# Designing a minibinder against a Flavobacteriaceae sensor of ECF-type sigma factor

A phenylalanine set between two acidic residues, about one helical turn from a pair of leucines, was the most distinctive residue of this site. It belongs to the target, a sensor of ECF-type sigma factor from Flavobacteriaceae, whose sequence here may represent a single domain.

Target sequence: MKTMNKILLLITVVLFSLTYTKAQGPGREKIKALKVAMITEKLNLTPDEAEKFWPVYNKHDEAMDDLRHKERKYFGKRSEDVTNISEADATKLLAEFDMVNEQRYKLGSNFVKELKKILPNKKIVLLFKAEEEFKRKLLQRMRQR

The binder was a 69-residue miniprotein with two helices and a short C-terminal tail.

Starting design: PSRAERLLRMILRAELLDRLEEEYRATVAAIRARARGGSPEELEEAERKREEASFSYEAQVYILSTLPL

Backbone model:
């Protein structure tokens, strides 16, 4: 009876988790909403610029978000125990770091290339400063908890 | 990368699993509250806690992705 109830509870929790969880959780959406708000505040885009900018930005931001979560996979449960890592596992981990860094560079380079087609360079610089400011504010908020 | 950046990254990585666990626990709590038919106040509070834990985890993931290896 007690064991059956625990099993049923676990099954129920798993099933609800599968149906309740979206591809993008509420935290991801909140991060994006806060970034969109700060970018909108800082860039003063004209209507024509905004129409061309947001599709390009959203595609880039989605690709960067996927990359951020791929990095989490590599940095997971084993991040604290480097003294016990084998040479083979270290080699694999470094190769994975290199691949992530290469992809980050390519995404960034392509993004700047696309932005130059639709924004003056001054607004591209403002965008990058806004994203740096966003990072600082997130870090401050995390430390104040 | 500087010593300070390496230390910050190690601290944030160590905390990442704790934040993921917090999000899991808050998600389970929200599901349990809904399944037992909690009051509107209980359901709102459970969802607020889930959203807060989800934001905390995702903010940590975001910050870690911007630090050098």
């Amino acid at each position: 009876m007690k064991t059956m109830n625990k099993i049923l509870l676990l099954i129920t929790v798993v099933l609800f988790s599968l149906t309740y969880t979206k591809a993008q959780g509420p935290g991801r959406e909140k991060i994006k909403a806060l970034k969109v708000a700060m970018i909108t505040e800082k860039l003063n885009l004209t209507p024509d610029e905004a129409e061309k900018f947001w599709p390009v930005y959203n595609k880039h931001d989605e690709a960067m978000d996927d990359l951020r979560h791929k990095e989490r996979k590599y940095f997971g449960k084993r991040s604290e125990d480097v003294t016990n890592i084998s040479e083979a596992d270290a080699t694999k981990l470094l190769a994975e770091f290199d691949m992530v860094n290469e992809q980050r560079y390519k995404l960034g380079s392509n993004f700047v290339k696309e932005l130059k087609k639709i924004l003056p360079n001054k607004k591209i610089v403002l965008l990058f400063k806004a994203e740096e400011e966003f990072k600082r504010k997130l870090l401050q908020r995390m430390r104040q908890r | 990368p500087s010593r300070a950046e390496r230390l910050l990254r190690m601290i944030l990585r160590a905390e990442l699993l704790d934040r993921l666990e917090e999000e899991y626990r808050a998600t389970v709590a929200a599901i349990r509250a809904r399944a037992r038919g909690g009051s509107p106040e209980e359901l709102e509070e459970a969802e607020r806690k889930r959203e807060e834990a989800s934001f905390s985890y995702e903010a940590q993931v975001y910050i870690l992705s911007t630090l050098p290896l």

All structures and outcomes were computed, so calling a substitution helpful, harmless or harmful reflects a prediction about the interface and no measurement of binding. Each variant was built from, and compared with, the best design up to that point, called the reference. Substitutions always refer to the binder.

## The binder's two ends and the target's Pro26

The first variant combined R3Y, near the start of helix 1, with T66P in the tail. The starting design could not be placed reliably on the target, so neither original residue had contacts to describe. The pair was predicted to be very helpful and became the reference. Binder Tyr3 lay against target Phe97 and Asp98 and formed a hydrogen bond to the aspartate, while binder Pro66 only grazed target Arg104 and Lys135. A tyrosine can offer its ring to an aromatic neighbour and its hydroxyl to a carboxylate, and a proline may stiffen a loose tail. Either effect could have helped settle the complex.

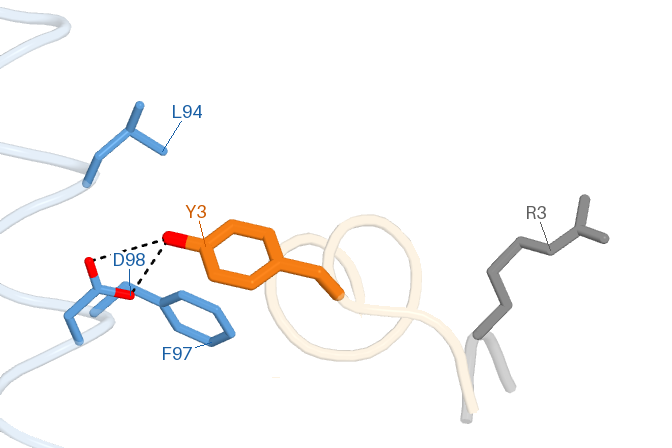
R3Y beside target Leu94, Phe97 and Asp98, with the old binder laid onto the new pose, the old side chain gray, the new one orange and the target's residues blue. Dashes in these pictures mark polar contacts in a single prediction; only those that persist from model to model count as bonds in the text.

R50Y replaced a helix 2 arginine that made only glancing contact with target Pro26. This substitution was predicted to be helpful and was carried forward. Binder Tyr50 rested against Pro26, and in the tail binder Leu67 gained contact with target Glu131. Aromatic faces often associate with proline rings, so the tyrosine probably supplied a better surface than the flexible, charged arginine.

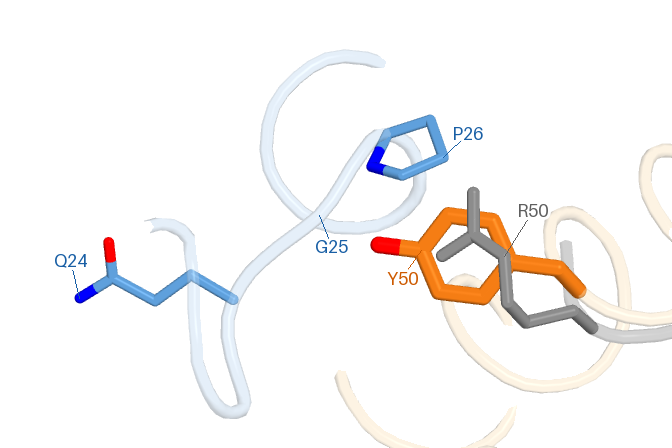
R50Y with target Gln24, Gly25 and Pro26.

## The Phe97 patch and the tail

In helix 1, L7F enlarged a leucine that sat against target Phe97. The change was predicted to be harmless, with no real gain, and the reference stayed as it was. Binder Phe7 kept the Phe97 contact and also reached target Leu93 and Leu94. The patch apparently had room for a ring, although covering more of it did not improve the design.

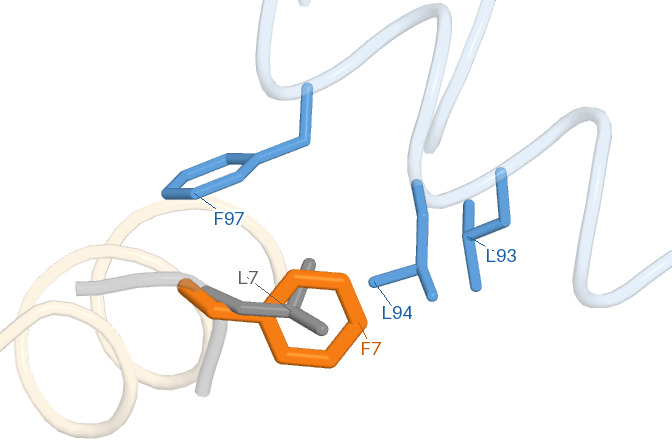
L7F with target Leu93, Leu94 and Phe97.

L7F then returned alongside L17Y and L69V. In the reference, binder Leu7 touched target Phe97, Leu17 further along helix 1 touched target Arg72, and the terminal Leu69 met target Gly108, Val112 and Phe128. Together the substitutions were predicted to be helpful, and all three entered the reference. Binder Phe7 again spanned target Leu93, Leu94 and Phe97, Tyr17 contacted target Arg68 as well as Arg72, and Val69 settled against target Phe111 and Phe128. Since L7F alone had made little difference, the gain probably involved the other positions. A tyrosine can lie along arginine side chains, and a compact valine may have seated the tail better, but neither was tested alone.

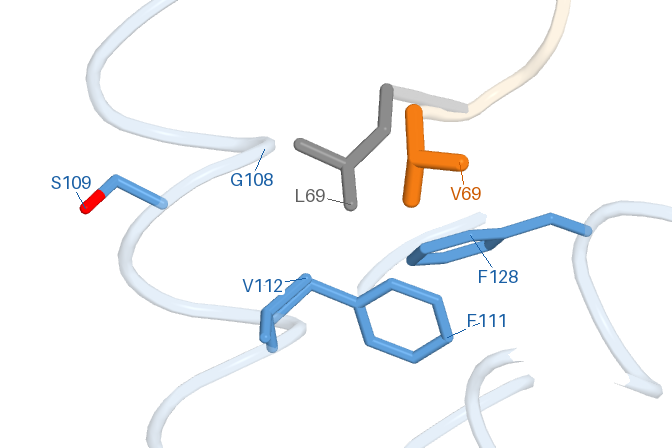
L69V with target Gly108, Phe111, Val112 and Phe128.

Another variant paired E58R in helix 2 with L67F in the tail. Binder Glu58 had lain against target Gly27 and Arg28, and binder Leu67 against target Glu131, Glu132 and Lys135. The combination was predicted to be very harmful and was discarded. Binder Arg58 formed a salt bridge with target Asp65 but came close to the positive charges of target Arg28 and Arg68. Binder Phe67 moved onto target Tyr57, His60 and Met64, still touching Glu131 and making a backbone hydrogen bond to Lys135. Nearby, binder Pro66 leaned on target Arg104, and binder Val69 lost target Phe111. Charge repulsion and a displaced tail were both plausible causes.

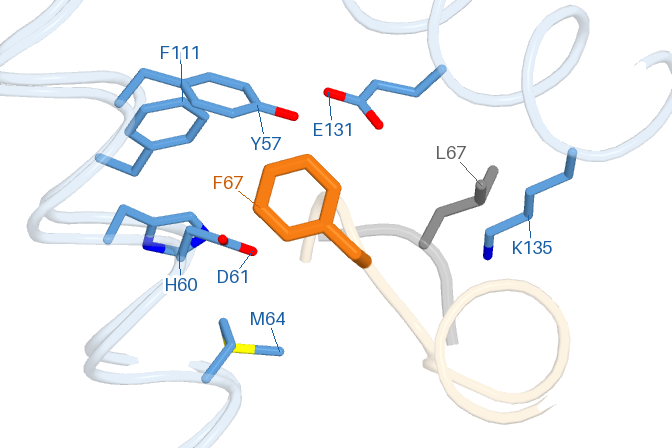
L67F with target Tyr57, His60, Met64, Glu131 and Lys135.

## The contact faces of the two helices

A59G removed the methyl group of a helix 2 alanine that touched target Leu138 and Met142. Its loss was predicted to be harmless, and the reference kept its alanine. The glycine only skimmed target Ile31, Leu138 and Met142, but binder Phe55 picked up Leu138 and binder Tyr50 reached target Leu18. Those added contacts may have offset what was lost.

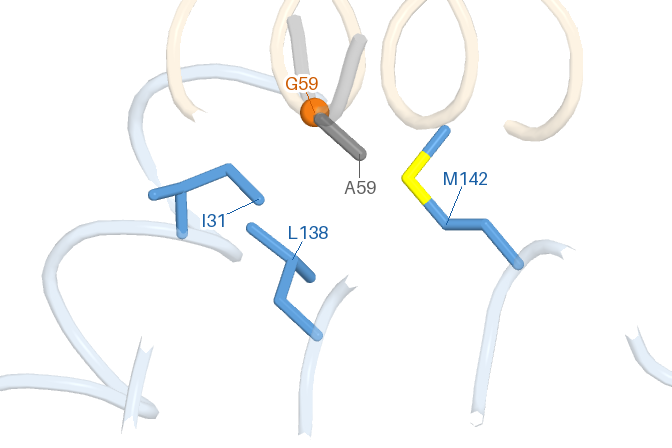
A59G with target Ile31, Leu138 and Met142.

E44Y and S54Q both fell in helix 2. Binder Glu44 had brushed target Leu10, whereas binder Ser54 sat against target Pro26 and hydrogen-bonded to the backbone of Gly27. Predicted to be harmful, this variant was set aside. Binder Tyr44 found no lasting partner. Binder Gln54 touched target Gly25 and Pro26 without the hydrogen bond, and binder Tyr50 lost its hold on Pro26. The short serine probably suited this close approach to the target's backbone better than the longer glutamine.

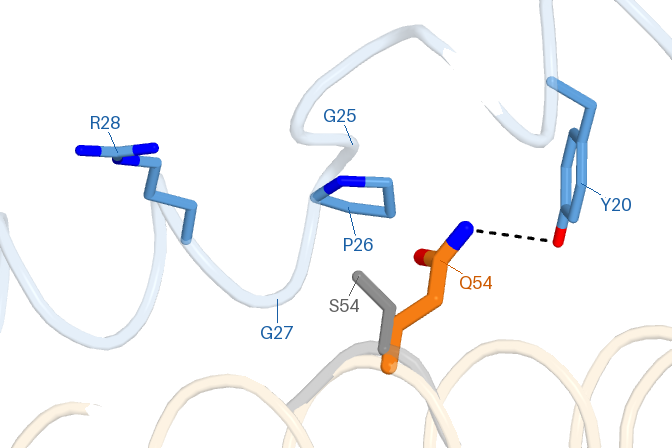
S54Q with target Gly25, Pro26 and Gly27.

In helix 1, Y3A was combined with I11L. Binder Tyr3 had contacted target Phe97 and Asp98, with a hydrogen bond to the latter, and binder Ile11 had only light contact with target Phe75, Val82 and Leu93. The pair came out as harmless in the prediction and was not adopted. Binder Ala3 scarcely reached Phe97, but binder Leu11 lay against target Phe75 and Val82, and binder Phe7 also gained Phe75. Either the new hydrophobic contacts compensated for the tyrosine, or it mattered less in this background than the first variant had suggested.

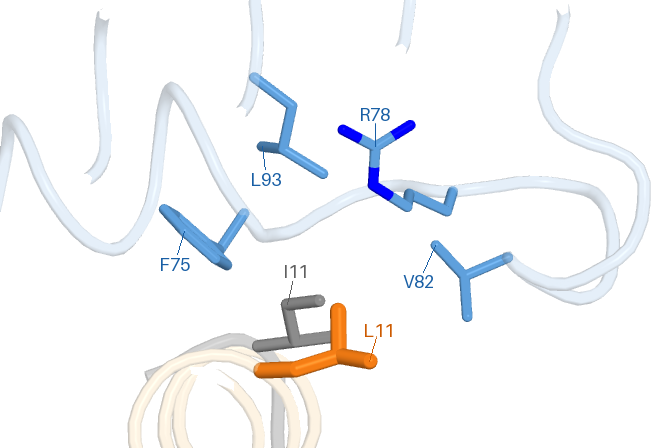
I11L with target Phe75, Arg78, Val82 and Leu93.

E15K, P40E and F55H changed both helices at once. Binder Glu15 had grazed target Arg78, binder Pro40 had touched target Thr3 and Ile7, and binder Phe55 had been lodged among target Lys30, Ile31, Leu34, Arg141 and Met142. The set was predicted to be harmful and was dropped. Binder Lys15 made faint contacts around target Gly76, Ser79 and Glu80, and Glu40 had no stable partner. Binder His55 retained only target Lys30 and Ile31, although binder Ile63 gained target Met142. The smaller, more polar histidine no longer bridged the two stretches of target helix, a plausible cause that this variant could not separate from the others.

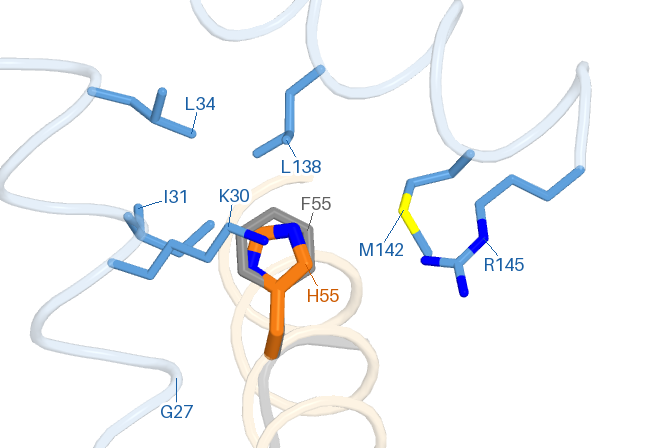
F55H with target Lys30, Ile31, Leu34, Leu138 and Met142.

R25F altered a helix 1 residue with no consistent target contact, and the accompanying E47L altered a helix 2 residue at the fringe of target Leu10, Val13 and Val14. These were predicted to be harmless, leaving the reference unchanged. Binder Phe25 remained unengaged, while binder Leu47 met target Ile11. Extra hydrophobic surface at these peripheral positions seemed to offer little.

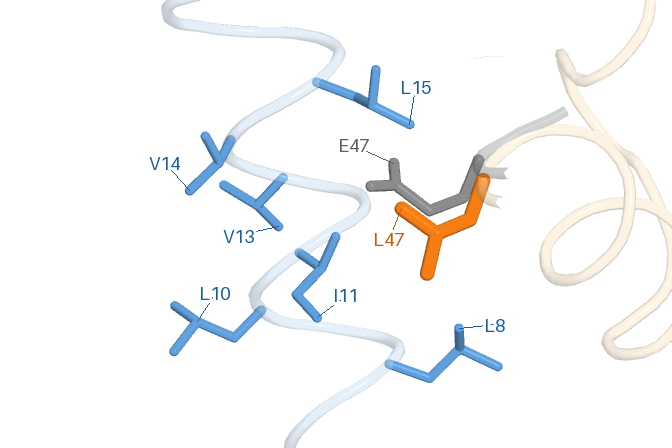
E47L with target Leu10, Ile11, Val13 and Val14.

The next variant carried Y24F, S56D and I63L. Binder Tyr24 in helix 1 had no regular partner; in helix 2, Ser56 just reached target Met142, and Ile63 rested on target Leu138 and Leu139. The prediction rated the trio harmless, and it was not carried forward. Binder Phe24 stayed out of contact, Asp56 lay against target Met142, and Leu63 added target Lys135. Binder Asp56 and Glu52 both formed salt bridges with target Arg145, and binder Phe55 gained target Leu138. The richer contacts did not explain the lack of improvement.

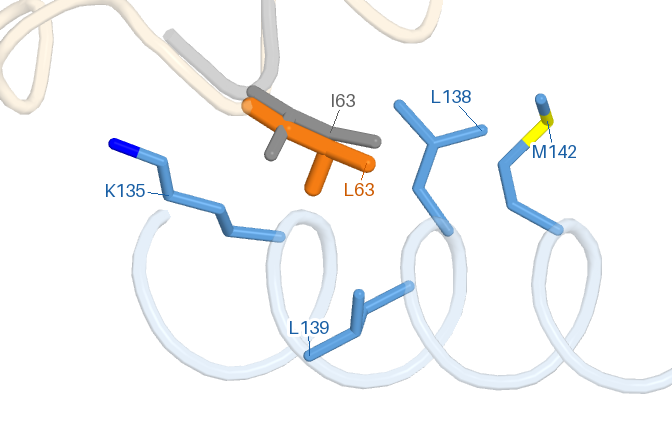
I63L with target Lys135, Leu138, Leu139 and Met142.

## Around Glu71, Arg72 and Ile31 of the target

R13N, E21P and Y50F were made together. In helix 1, binder Arg13 had formed a salt bridge with target Glu71 while lying near the like charge of target Arg104, and binder Glu21 had both touched and ion-paired with target Arg72. Binder Tyr50 had covered target Pro26. The variant was predicted to be severely harmful and was rejected. It had no dependable placement on the target, so no new contacts could be read. Proline lacks the backbone hydrogen-bond donor that a helix needs, which made distortion of helix 1 a likely cause, along with the loss of charge pairing. The effect of Y50F itself remained unknown.

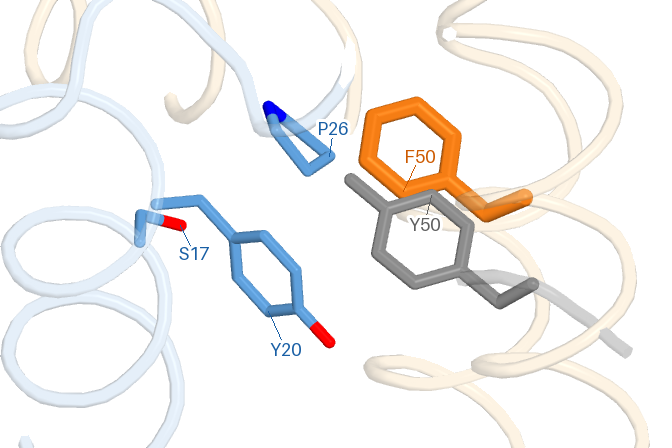
Y50F with target Ser17, Tyr20 and Pro26.

M10V, A14M and E15A redistributed bulk along helix 1. Binder Met10 had reached target Glu71, Phe75, Phe97 and Val100, Ala14 had touched target Phe75, and Glu15 had skirted target Arg78. Overall the exchange was predicted to be harmless, and the reference stood. Binder Val10 lost target Val100, Met14 spread across target Glu71, Arg72 and Phe75, and Ala15 brushed target Ser79. Binder Ile11 also gained Ser79, while binder Val61 lost target Arg68. The larger residue at position 14 may have made up for the smaller one a turn away.

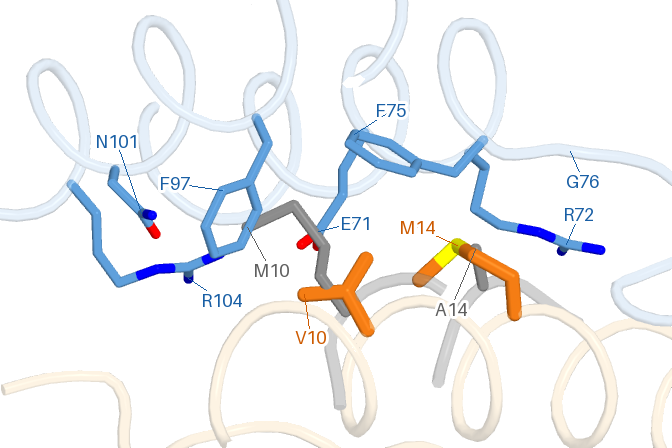
M10V and A14M with target Glu71, Arg72, Phe75 and Phe97.

F55H was then made alone, replacing the helix 2 ring that joined target Lys30, Ile31 and Leu34 to Arg141 and Met142. It was predicted to be harmful, so the phenylalanine stayed. As before, the histidine held only target Lys30 and Ile31. This substitution was therefore enough to worsen the design without E15K or P40E, probably because the site needed a larger, nonpolar ring to span it.

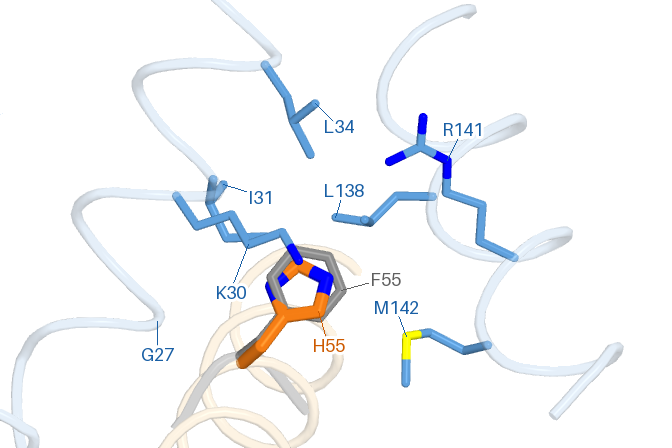
F55H with target Lys30, Ile31, Leu34, Arg141 and Met142.

R6F and D18E in helix 1 came with V69T in the tail. Binder Arg6 had lain against target Phe97, Asp18 had made a salt bridge with target Arg72 and a hydrogen bond to the backbone of target Lys77, and Val69 had touched target Phe111 and Phe128. The predicted effect was harmful, and none was kept. Binder Phe6 still met Phe97. Binder Glu18 preserved the salt bridge and touched target Gly76 and Lys77 but lost the hydrogen bond, and Thr69 made only weak contact with target Gly108, Val112 and Phe128. The longer acid, the polar hydroxyl in a hydrophobic patch, or both may have been responsible.

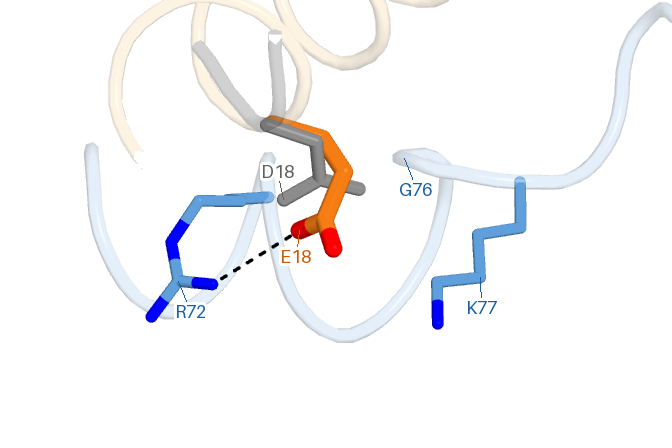
D18E with target Arg72, Gly76 and Lys77.

## The target's N-terminal and C-terminal helices

E44Y reappeared, this time with L67M. Binder Glu44 had been marginally in touch with target Leu10, and binder Leu67 had lain along target Glu131, Glu132 and Lys135. The two were predicted to be harmless and did not replace the reference. Binder Tyr44 again lacked a stable contact, while Met67 kept the leucine's partners, suggesting that a flexible nonpolar chain fitted where phenylalanine had shifted. The result also pointed to S54Q as the likelier source of harm in the earlier E44Y variant.

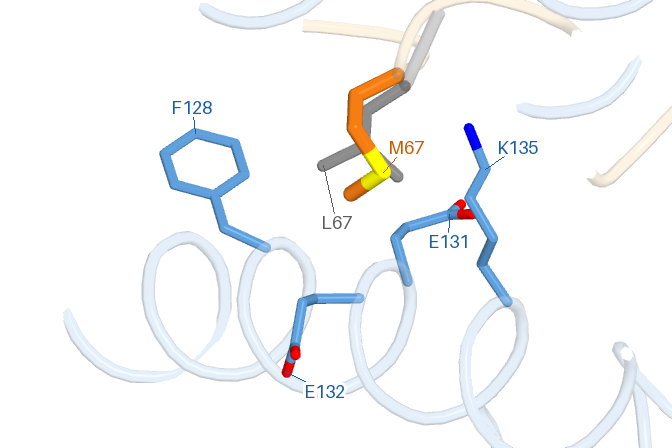
L67M with target Phe128, Glu131, Glu132 and Lys135.

P40R and I63L lay at opposite ends of helix 2, where binder Pro40 had contacted target Thr3 and Ile7, and binder Ile63 had contacted target Leu138 and Leu139. This pairing was also predicted to be harmless, and the reference was retained. Binder Arg40 made no persistent contact, and Leu63 again added target Lys135 to the existing partners. The proline's contacts thus appeared dispensable, at least in this combination.

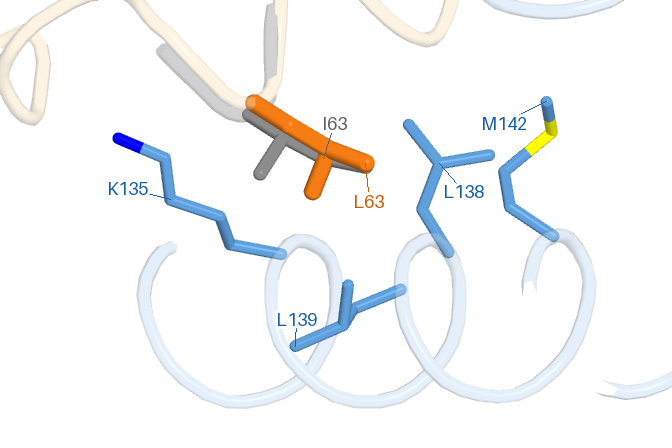
I63L beside target Lys135, Leu138, Leu139 and Met142.

L43Y replaced a helix 2 leucine that rested on target Leu10. The substitution was predicted to be harmless and was not taken up. Binder Tyr43 had no sustained contact with the target, which suggested that the Leu10 contact had contributed little.

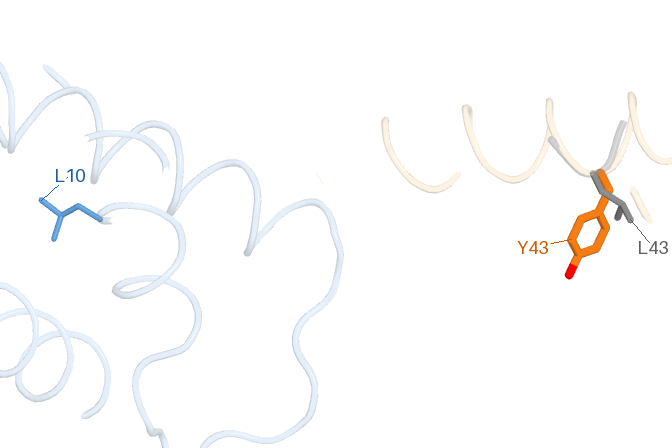
L43Y with target Leu10.

## The interface as a whole

The best design overall carried R3Y, L7F, L17Y, R50Y, T66P and L69V. It was predicted to be far better than the starting design, and its interface was modelled with confidence.

Final design: PSYAERFLRMILRAELYDRLEEEYRATVAAIRARARGGSPEELEEAERKYEEASFSYEAQVYILSPLPV

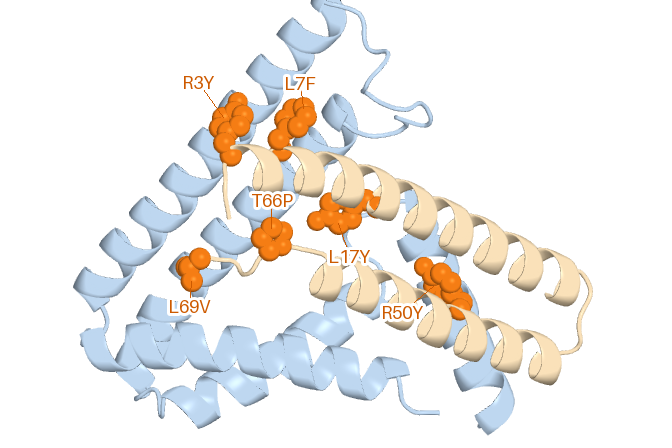
The whole final complex, with the target pale blue, the binder pale orange and the side chains that differ from the start shown as orange spheres.

On helix 1, the predictions favored a largely hydrophobic face against target Phe75 and Phe97, supplied by binder Tyr3, Phe7, Met10 and Ala14. Side-chain size was negotiable there, at least when a loss of bulk came with new contacts nearby. Beside that face, binder Arg13 paired with target Glu71, binder Asp18 and Glu21 paired with target Arg72, and binder Tyr17 lay along target Arg68 and Arg72.

On helix 2, the clearest predicted preferences, each isolated by a single substitution, were tyrosine over arginine at position 50, against target Pro26, and phenylalanine over histidine at position 55, between target Leu34 and Met142. Combined variants suggested a short hydrogen-bonding residue at position 54. In the tail, they supported leucine or methionine at 67 and a nonpolar residue such as valine at 69, while the contribution of binder Pro66 was never separated from that of Tyr3.

The predictions disfavored variants that put proline into helix 1 while removing its salt bridges, placed a positive charge at 58 together with a ring at 67, or lengthened binder Asp18 while making position 69 polar. The substitutions tried at binder positions 24, 25, 40, 43, 44 and 47 brought no predicted gain. What the predictions favored most consistently was keeping nonpolar side chains seated in the central patches, with the neighbouring salt bridges and hydrogen bonds to the target's backbone intact.